A histidine, set on a strand between a pair of glycines and an isoleucine, marks the binding site on this NlpC/P60 domain-containing protein from Leuconostoc. A leucine-bearing helix and several loops complete the surface.

The target sequence is: MQNDYLKLALDNLGKTFNDYNSGRFVAQQLMRAQVPLPEGSHWDASPAHLIKQMHHLLGVLQATPGDLLFWGTQNAPYEVGIYVGGNHFIAVNNGDHVAKIQTLSRNWYPCIAGSIF

The starting minibinder, 77 residues long, is: MLAEELERILEELKEALEAYERGDLSAAERVVEAFDRLFRLMAGNAGSPVVQSFVILHAELILRAAEVVEEVERRSQ

Co-folded model of the target and the binder:
Amino acid sequence: MQNDYLKLALDNLGKTFNDYNSGRFVAQQLMRAQVPLPEGSHWDASPAHLIKQMHHLLGVLQATPGDLLFWGTQNAPYEVGIYVGGNHFIAVNNGDHVAKIQTLSRNWYPCIAGSIF
Amino acid sequence: MLAEELERILEELKEALEAYERGDLSAAERVVEAFDRLFRLMAGNAGSPVVQSFVILHAELILRAAEVVEEVERRSQ
């Protein structure tokens, strides 16, 4: 998988994204990398919209770098991040809206992953 | 210092990654371990300009290593 959007996400580490949910961060990197998203509005890029845009969904343990991770339920995700590999991901933190590298933990674990391709 | 520690781990990662790519499969565990240590250090210092600059400078190596880590993880499950 070519992961230009993953590199772009990493380049934004530490930046603050105050005006939107975690989905806008992810959608922005996909747009900047010119990744074709299925039909839908990029400006309404909530986790719930993004999960519907996935080519297919898969278990978190099957995720590969560039896959998206979703928290909540499959029908009502409230958070999304980009899997880097090795149990690490990058996401905008809900509390401070800063793009951070984070580690998967059982205290806050995604419900499902999605592959864009 | 953070920069020195990041560079030290990167050197370990680079050496392990190169060995793995040459066919030394015993280096796989070292790649995974160095990758994990690197990302835990970066996560613990999120927001640092040092980490931001480090990631921008070394993104290709980091992403190359991520592919190897994924390959190794697939083999374990």

All structures, and all verdicts on whether a mutation strengthens, weakens or preserves binding, are computed rather than measured.

The binder's helix 2 faces that histidine, target H88, along with G85, G86 and I101. Its helix 3 lies along target L6, K7, L10 and L13 and reaches T64 and P65. Each variant is built on the best design so far, called the template.

## R40K

Binder R40, on helix 2, only grazes target H88 and T103. Relative to the template, R40K is predicted to bind about the same, and it is not kept. The lysine cannot be placed reliably, but exchanging positive side chains at a marginal contact plausibly changes little.

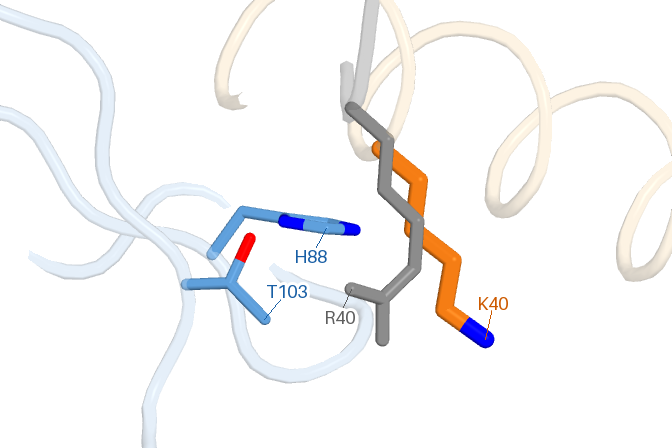
R40K beside target H88 and T103, with the old side chain gray, the new one orange and target residues blue. Throughout, dashed lines are the polar contacts of just the one model drawn; the description keeps to bonds found in a majority of the models.

## D36M

Binder D36, also on helix 2, hydrogen-bonds to target H88. With D36M, the binder is expected to hold the target less avidly. No dependable pose emerges, though losing the hydrogen bond is a likely cause.

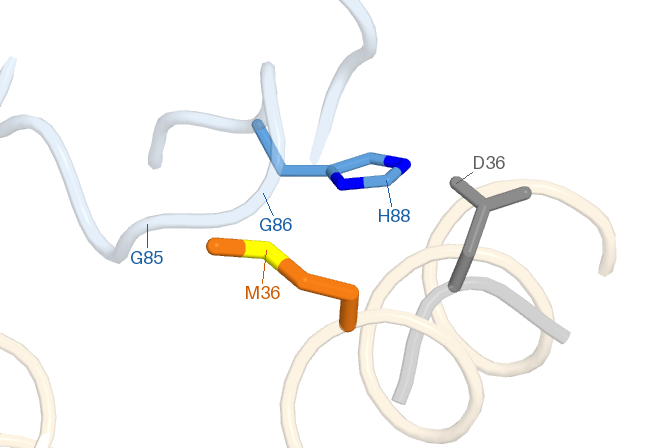
D36M with target G85, G86 and H88.

## F35T and V55A

Binder F35 rests against target G85 and G86, while V55 on helix 3 meets target L10 and L13. With F35T and V55A, predicted affinity roughly matches that of the template, which stays. The new contacts are uncertain, so it is unclear why shrinking both side chains costs so little.

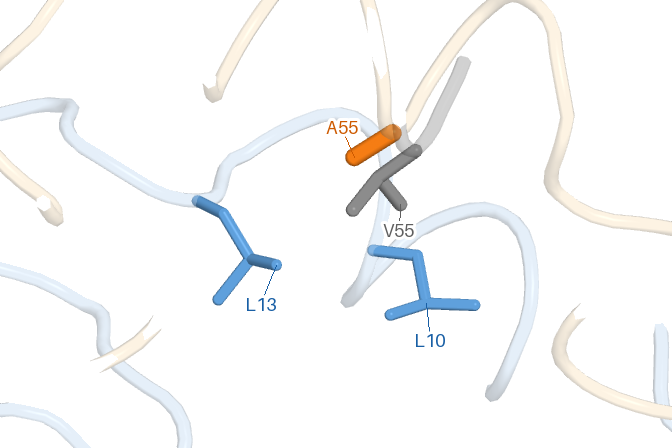
V55A with target L10 and L13.

## M42V and V55Y

Binder M42 leans on target I101, and binder V55 on target L10 and L13. The M42V, V55Y variant's modelled engagement with the target fades. Its pose is unresolved: valine may fall short of I101, tyrosine may crowd the leucines, or both.

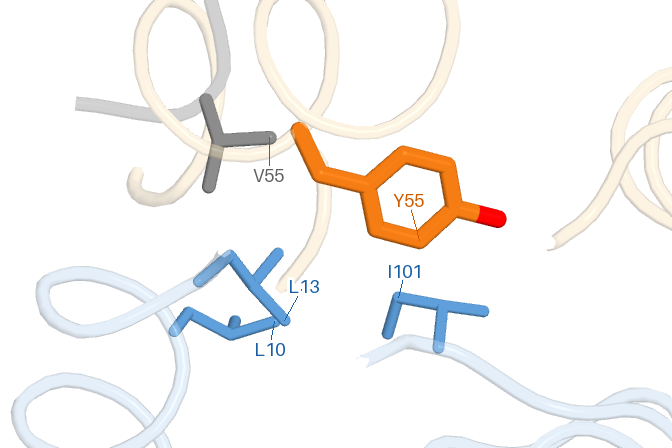
V55Y with target L10, L13 and I101.

## D36F

Phenylalanine now replaces binder D36, the hydrogen-bond partner of target H88. D36F is predicted to be detrimental to binding. The ring has no reliable placement, but this result and D36M together suggest that hydrophobic bulk is a poor substitute for a polar bond to the histidine.

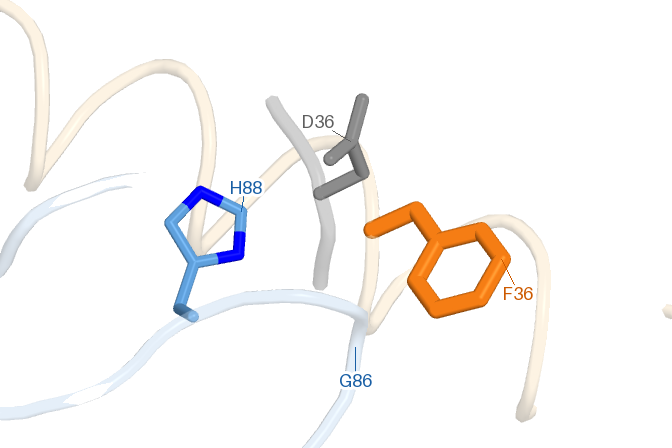
D36F with target G86 and H88.

## F39M

Binder F39, on helix 2, sits against target V84, H88 and I101. Relative to the template, F39M is predicted to bind far better, and this variant becomes the template.

Of those partners, M39 retains only H88. Meanwhile, binder A46 trades target K100 for L13, and binder Q52 draws back from L13. The contacts alone do not explain the gain; perhaps a slim, flexible side chain lets the binder settle in a way that a rigid ring prevents.

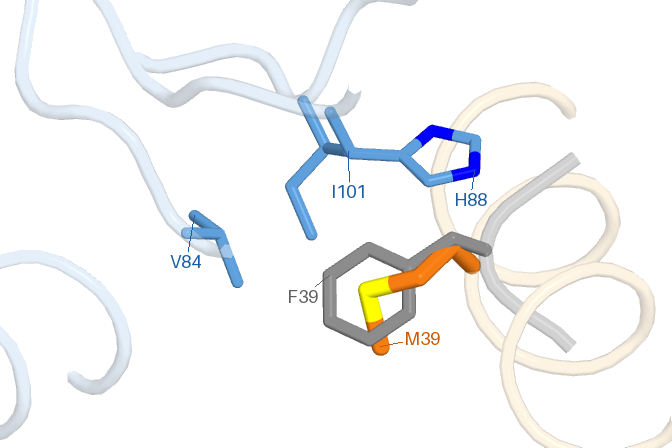
F39M with target V84, H88 and I101.

## M39Y

Tyrosine takes the place of binder M39, which touches target H88. With M39Y, the binder is expected to grip far less avidly. The pose is uncertain, but tyrosine restores a ring much like the original phenylalanine, supporting the idea that aromatic bulk fits poorly here.

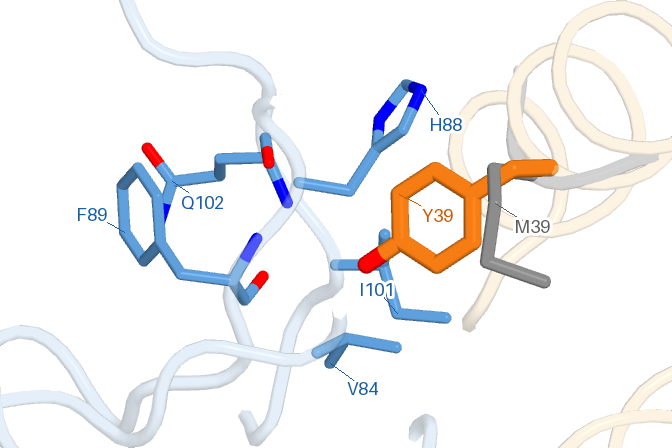
M39Y laid onto the template's pose, with target V84, H88, F89, I101 and Q102.

## L63F

Binder L63, on helix 3, nestles among target L6, K7 and L10. With L63F, computed affinity drops far below the template's. No trustworthy pose results. Both side chains are hydrophobic, so shape is the likely problem: a flat ring may not fit where a branched leucine does.

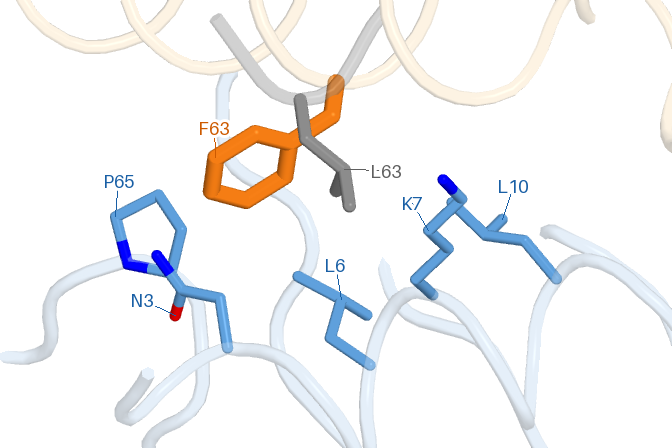
L63F with target N3, L6, K7, L10 and P65.

## A43R and Q52P

Binder A43 touches target I101, while binder Q52 just brushes target L13 and G14. The A43R, Q52P variant's predicted engagement fades sharply. Its contacts are unresolved. Proline may distort helix 3, or arginine may suit its surroundings poorly, and the two effects cannot be separated.

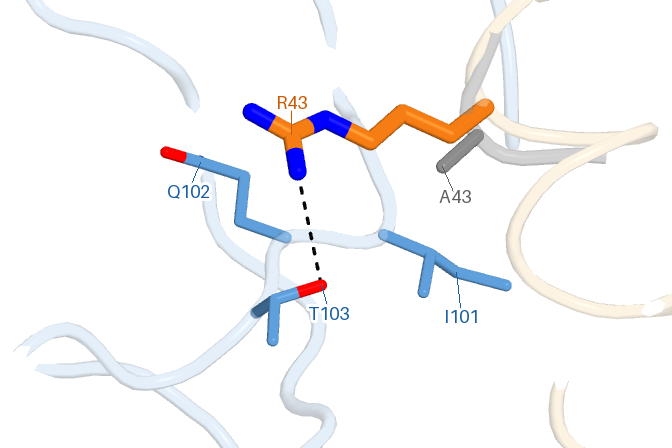
A43R with target I101, Q102 and T103.

## V55H and A59E

Binder V55 and A59, a turn apart, contact target L10 and K7 respectively. Together, V55H and A59E are predicted to be highly detrimental to binding. No firm pose shows whether glutamate pairs with the lysine, and both replacements may be too large or polar for closely spaced helices.

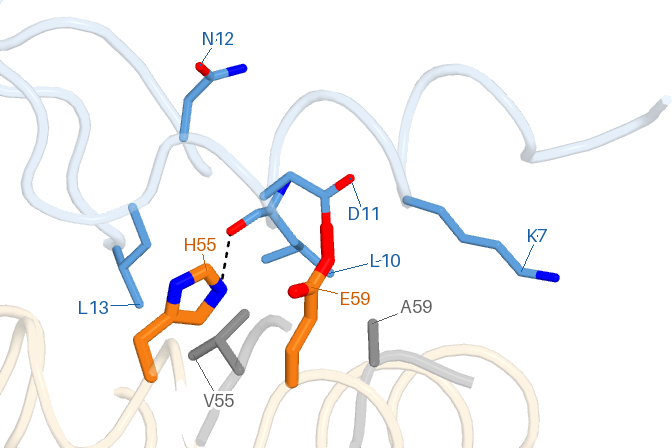
V55H and A59E with target K7, L10, D11, N12 and L13.

## F35T and D36Q

In this template, binder F35 lies on target G85 and binder D36 bonds to target H88. The F35T, D36Q variant is predicted to bind far worse. Its geometry is uncertain. Losing aspartate is a natural suspect, but F35T appeared tolerable only alongside V55A on the earlier template, so either could contribute.

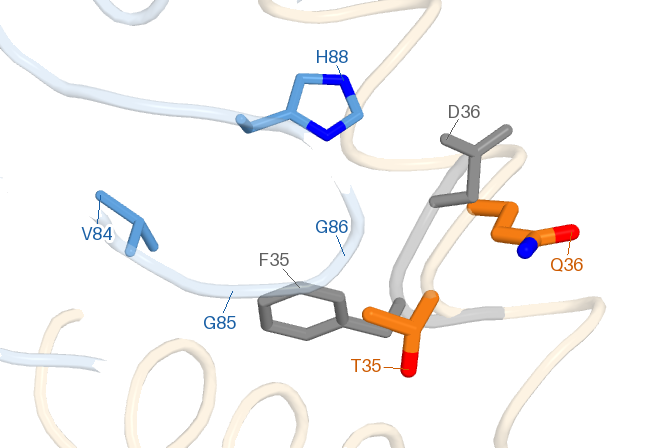
F35T and D36Q with target V84, G85, G86 and H88.

## V55D and L63D

Binder V55 and L63 both touch target L10, and L63 also meets target L6 and K7. With V55D and L63D, the binder is expected to bind much less avidly. Neither aspartate can be placed with confidence; pressing charges against leucines probably costs hydration while forfeiting hydrophobic contact.

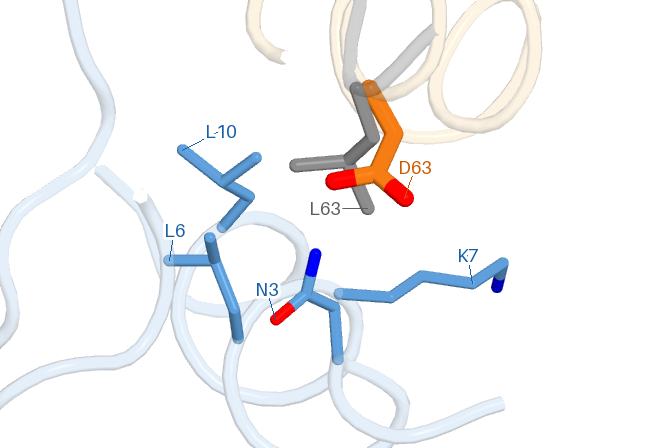
L63D laid onto the template's pose, with target N3, L6, K7 and L10.

## A43E and A46G

Binder A43 contacts target I101, and A46, in the following loop, contacts target L13. With A43E and A46G, predicted affinity rises, and both mutations join the template.

E43 keeps the I101 contact, extends to target Q102 and hydrogen-bonds to target T103. G46 only skims target L13 and G14. Glutamate's reach and polar tip offer a plausible explanation, although glycine may also help by relaxing the loop, and neither mutation is tested alone.

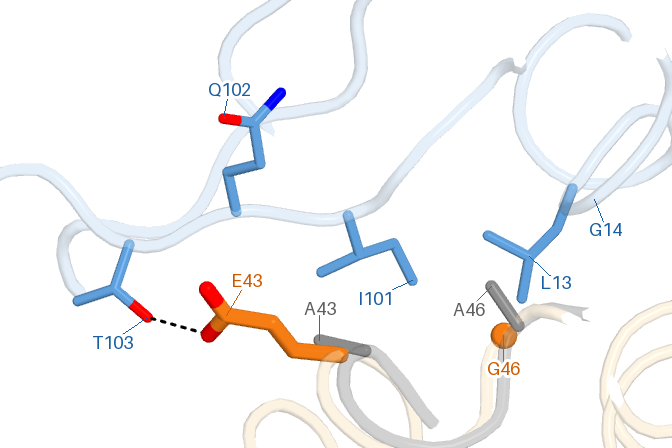
A43E and A46G with target L13, G14, I101, Q102 and T103.

## E70R

Binder E70, late in helix 3, rests on target T64 and P65. The E70R variant's modelled engagement weakens, so glutamate stays.

Yet R70 keeps both contacts and hydrogen-bonds to the backbone of target Q62 and A63. Binder M39 also reaches target I101, and binder E43 bonds to the backbone of target T103. These additions leave the loss unexplained: more contacts need not mean better predicted binding.

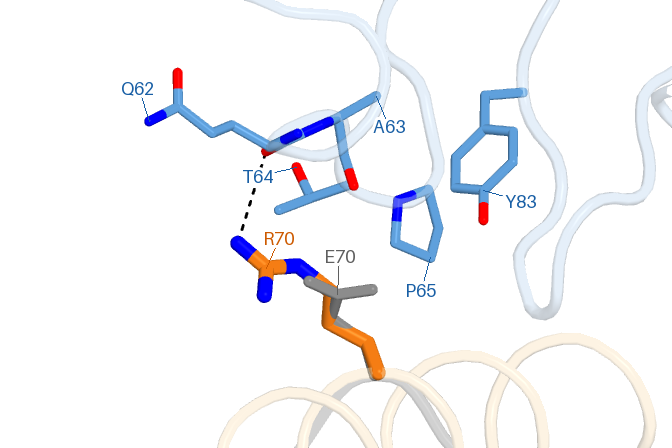
E70R with target Q62, A63, T64, P65 and Y83.

## M39Q and A59R

Binder M39 lies against target H88, and binder A59 against target K7. Applied together, M39Q and A59R are predicted to harm binding severely. The arrangement is unresolved, but glutamine makes a nonpolar contact polar, while arginine brings bulk and like charge toward a lysine. Either could be responsible.

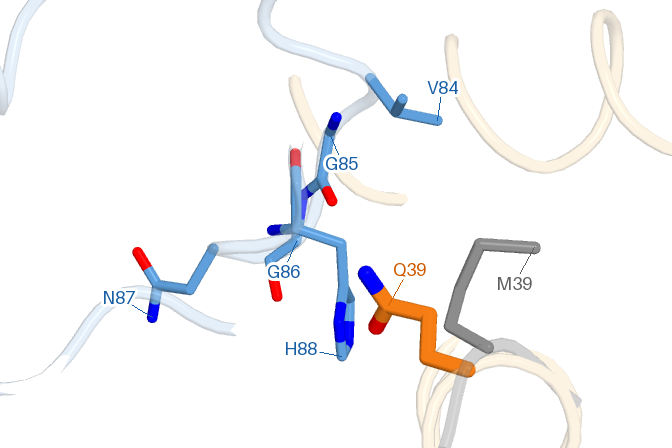
M39Q laid onto the template's pose, with target V84, G85, G86, N87 and H88.

## M39H and R40Y

Binder M39 touches target H88, while its neighbor R40 lightly brushes target H88 and T103. Relative to the template, M39H with R40Y is predicted to bind far worse. No reliable pose emerges. Another ring at position 39 may fit badly, though the tyrosine could share the blame.

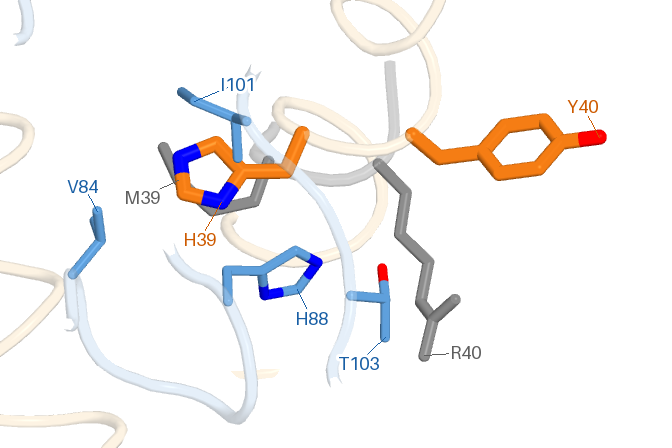
M39H and R40Y with target V84, H88, I101 and T103.

## V55F

Binder V55, which meets target L10, now changes alone. With V55F, the binder is expected to hold the target far less avidly.

F55 still touches L10, but binder F35 loses target G85, binder I56 loses target D11, and binder L63 loses target L10. The larger ring seems to act as a wedge, loosening contacts on both helices.

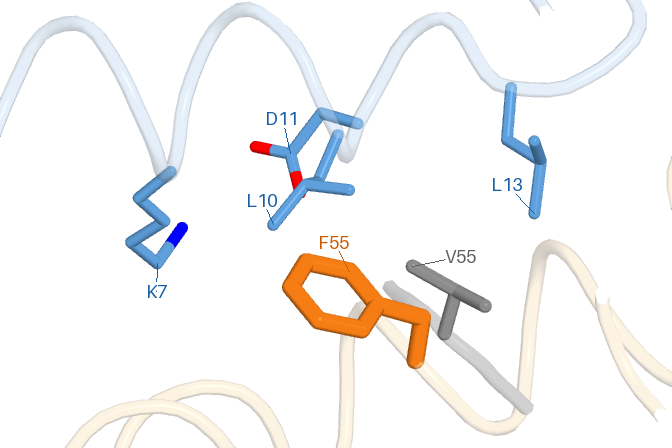
V55F with target K7, L10, D11 and L13.

## F35H and L63A

Binder F35 covers target G85, and binder L63 fits among target L6, K7 and L10. With F35H and L63A, computed affinity falls steeply, and the template stands. The new contacts are uncertain; alanine probably leaves a hydrophobic gap, and the more polar histidine may add to the cost.

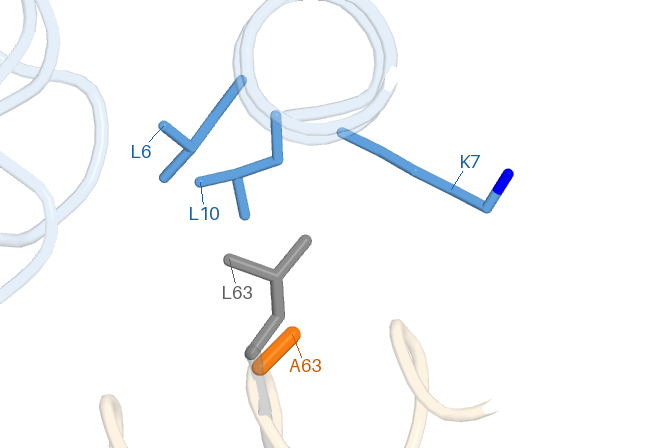
L63A laid onto the template's pose, with target L6, K7 and L10.

## The final design and what the target favors

The best design carries F39M, A43E and A46G. It is predicted to bind far better than the start, and its interface is modelled with confidence.

Its sequence is: MLAEELERILEELKEALEAYERGDLSAAERVVEAFDRLMRLMEGNGGSPVVQSFVILHAELILRAAEVVEEVERRSQ

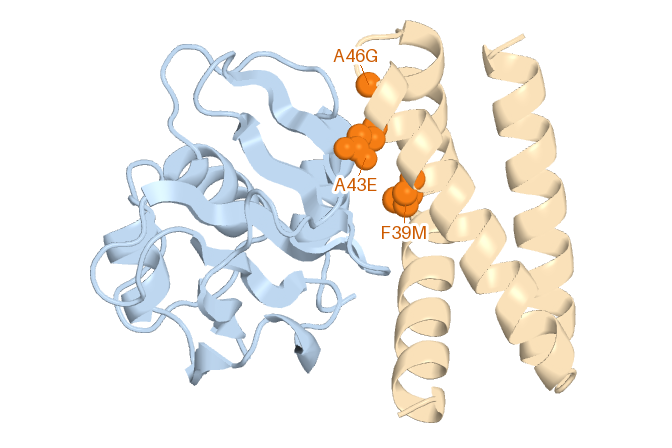
The final complex, with the target pale blue, the binder pale orange and side chains that differ from the start as orange spheres.

On binder helix 2, the predictions favor aspartate at 36 to hydrogen-bond with target H88, and flexible, nonpolar methionine at 39 to lie against it. They also favor glutamate at 43, reaching target T103, in combination with glycine at loop position 46. Binder F35 and M42 cover target G85 and I101, though their separate contributions are untested.

On helix 3, the predictions favor modest hydrophobic side chains facing target L6, K7 and L10: a small one such as valine at 55, alanine at 59 and leucine at 63. At 70, beside target T64 and P65, glutamate is preferred to arginine.

The clearest things to avoid are aromatic rings at binder positions 39, 55 and 63, and hydrophobic replacements at 36. On the weaker evidence of paired mutations, the predictions also discourage charges at 55, 59 and 63, polar residues at 39, alanine at 63, and arginine at 43 together with proline at 52.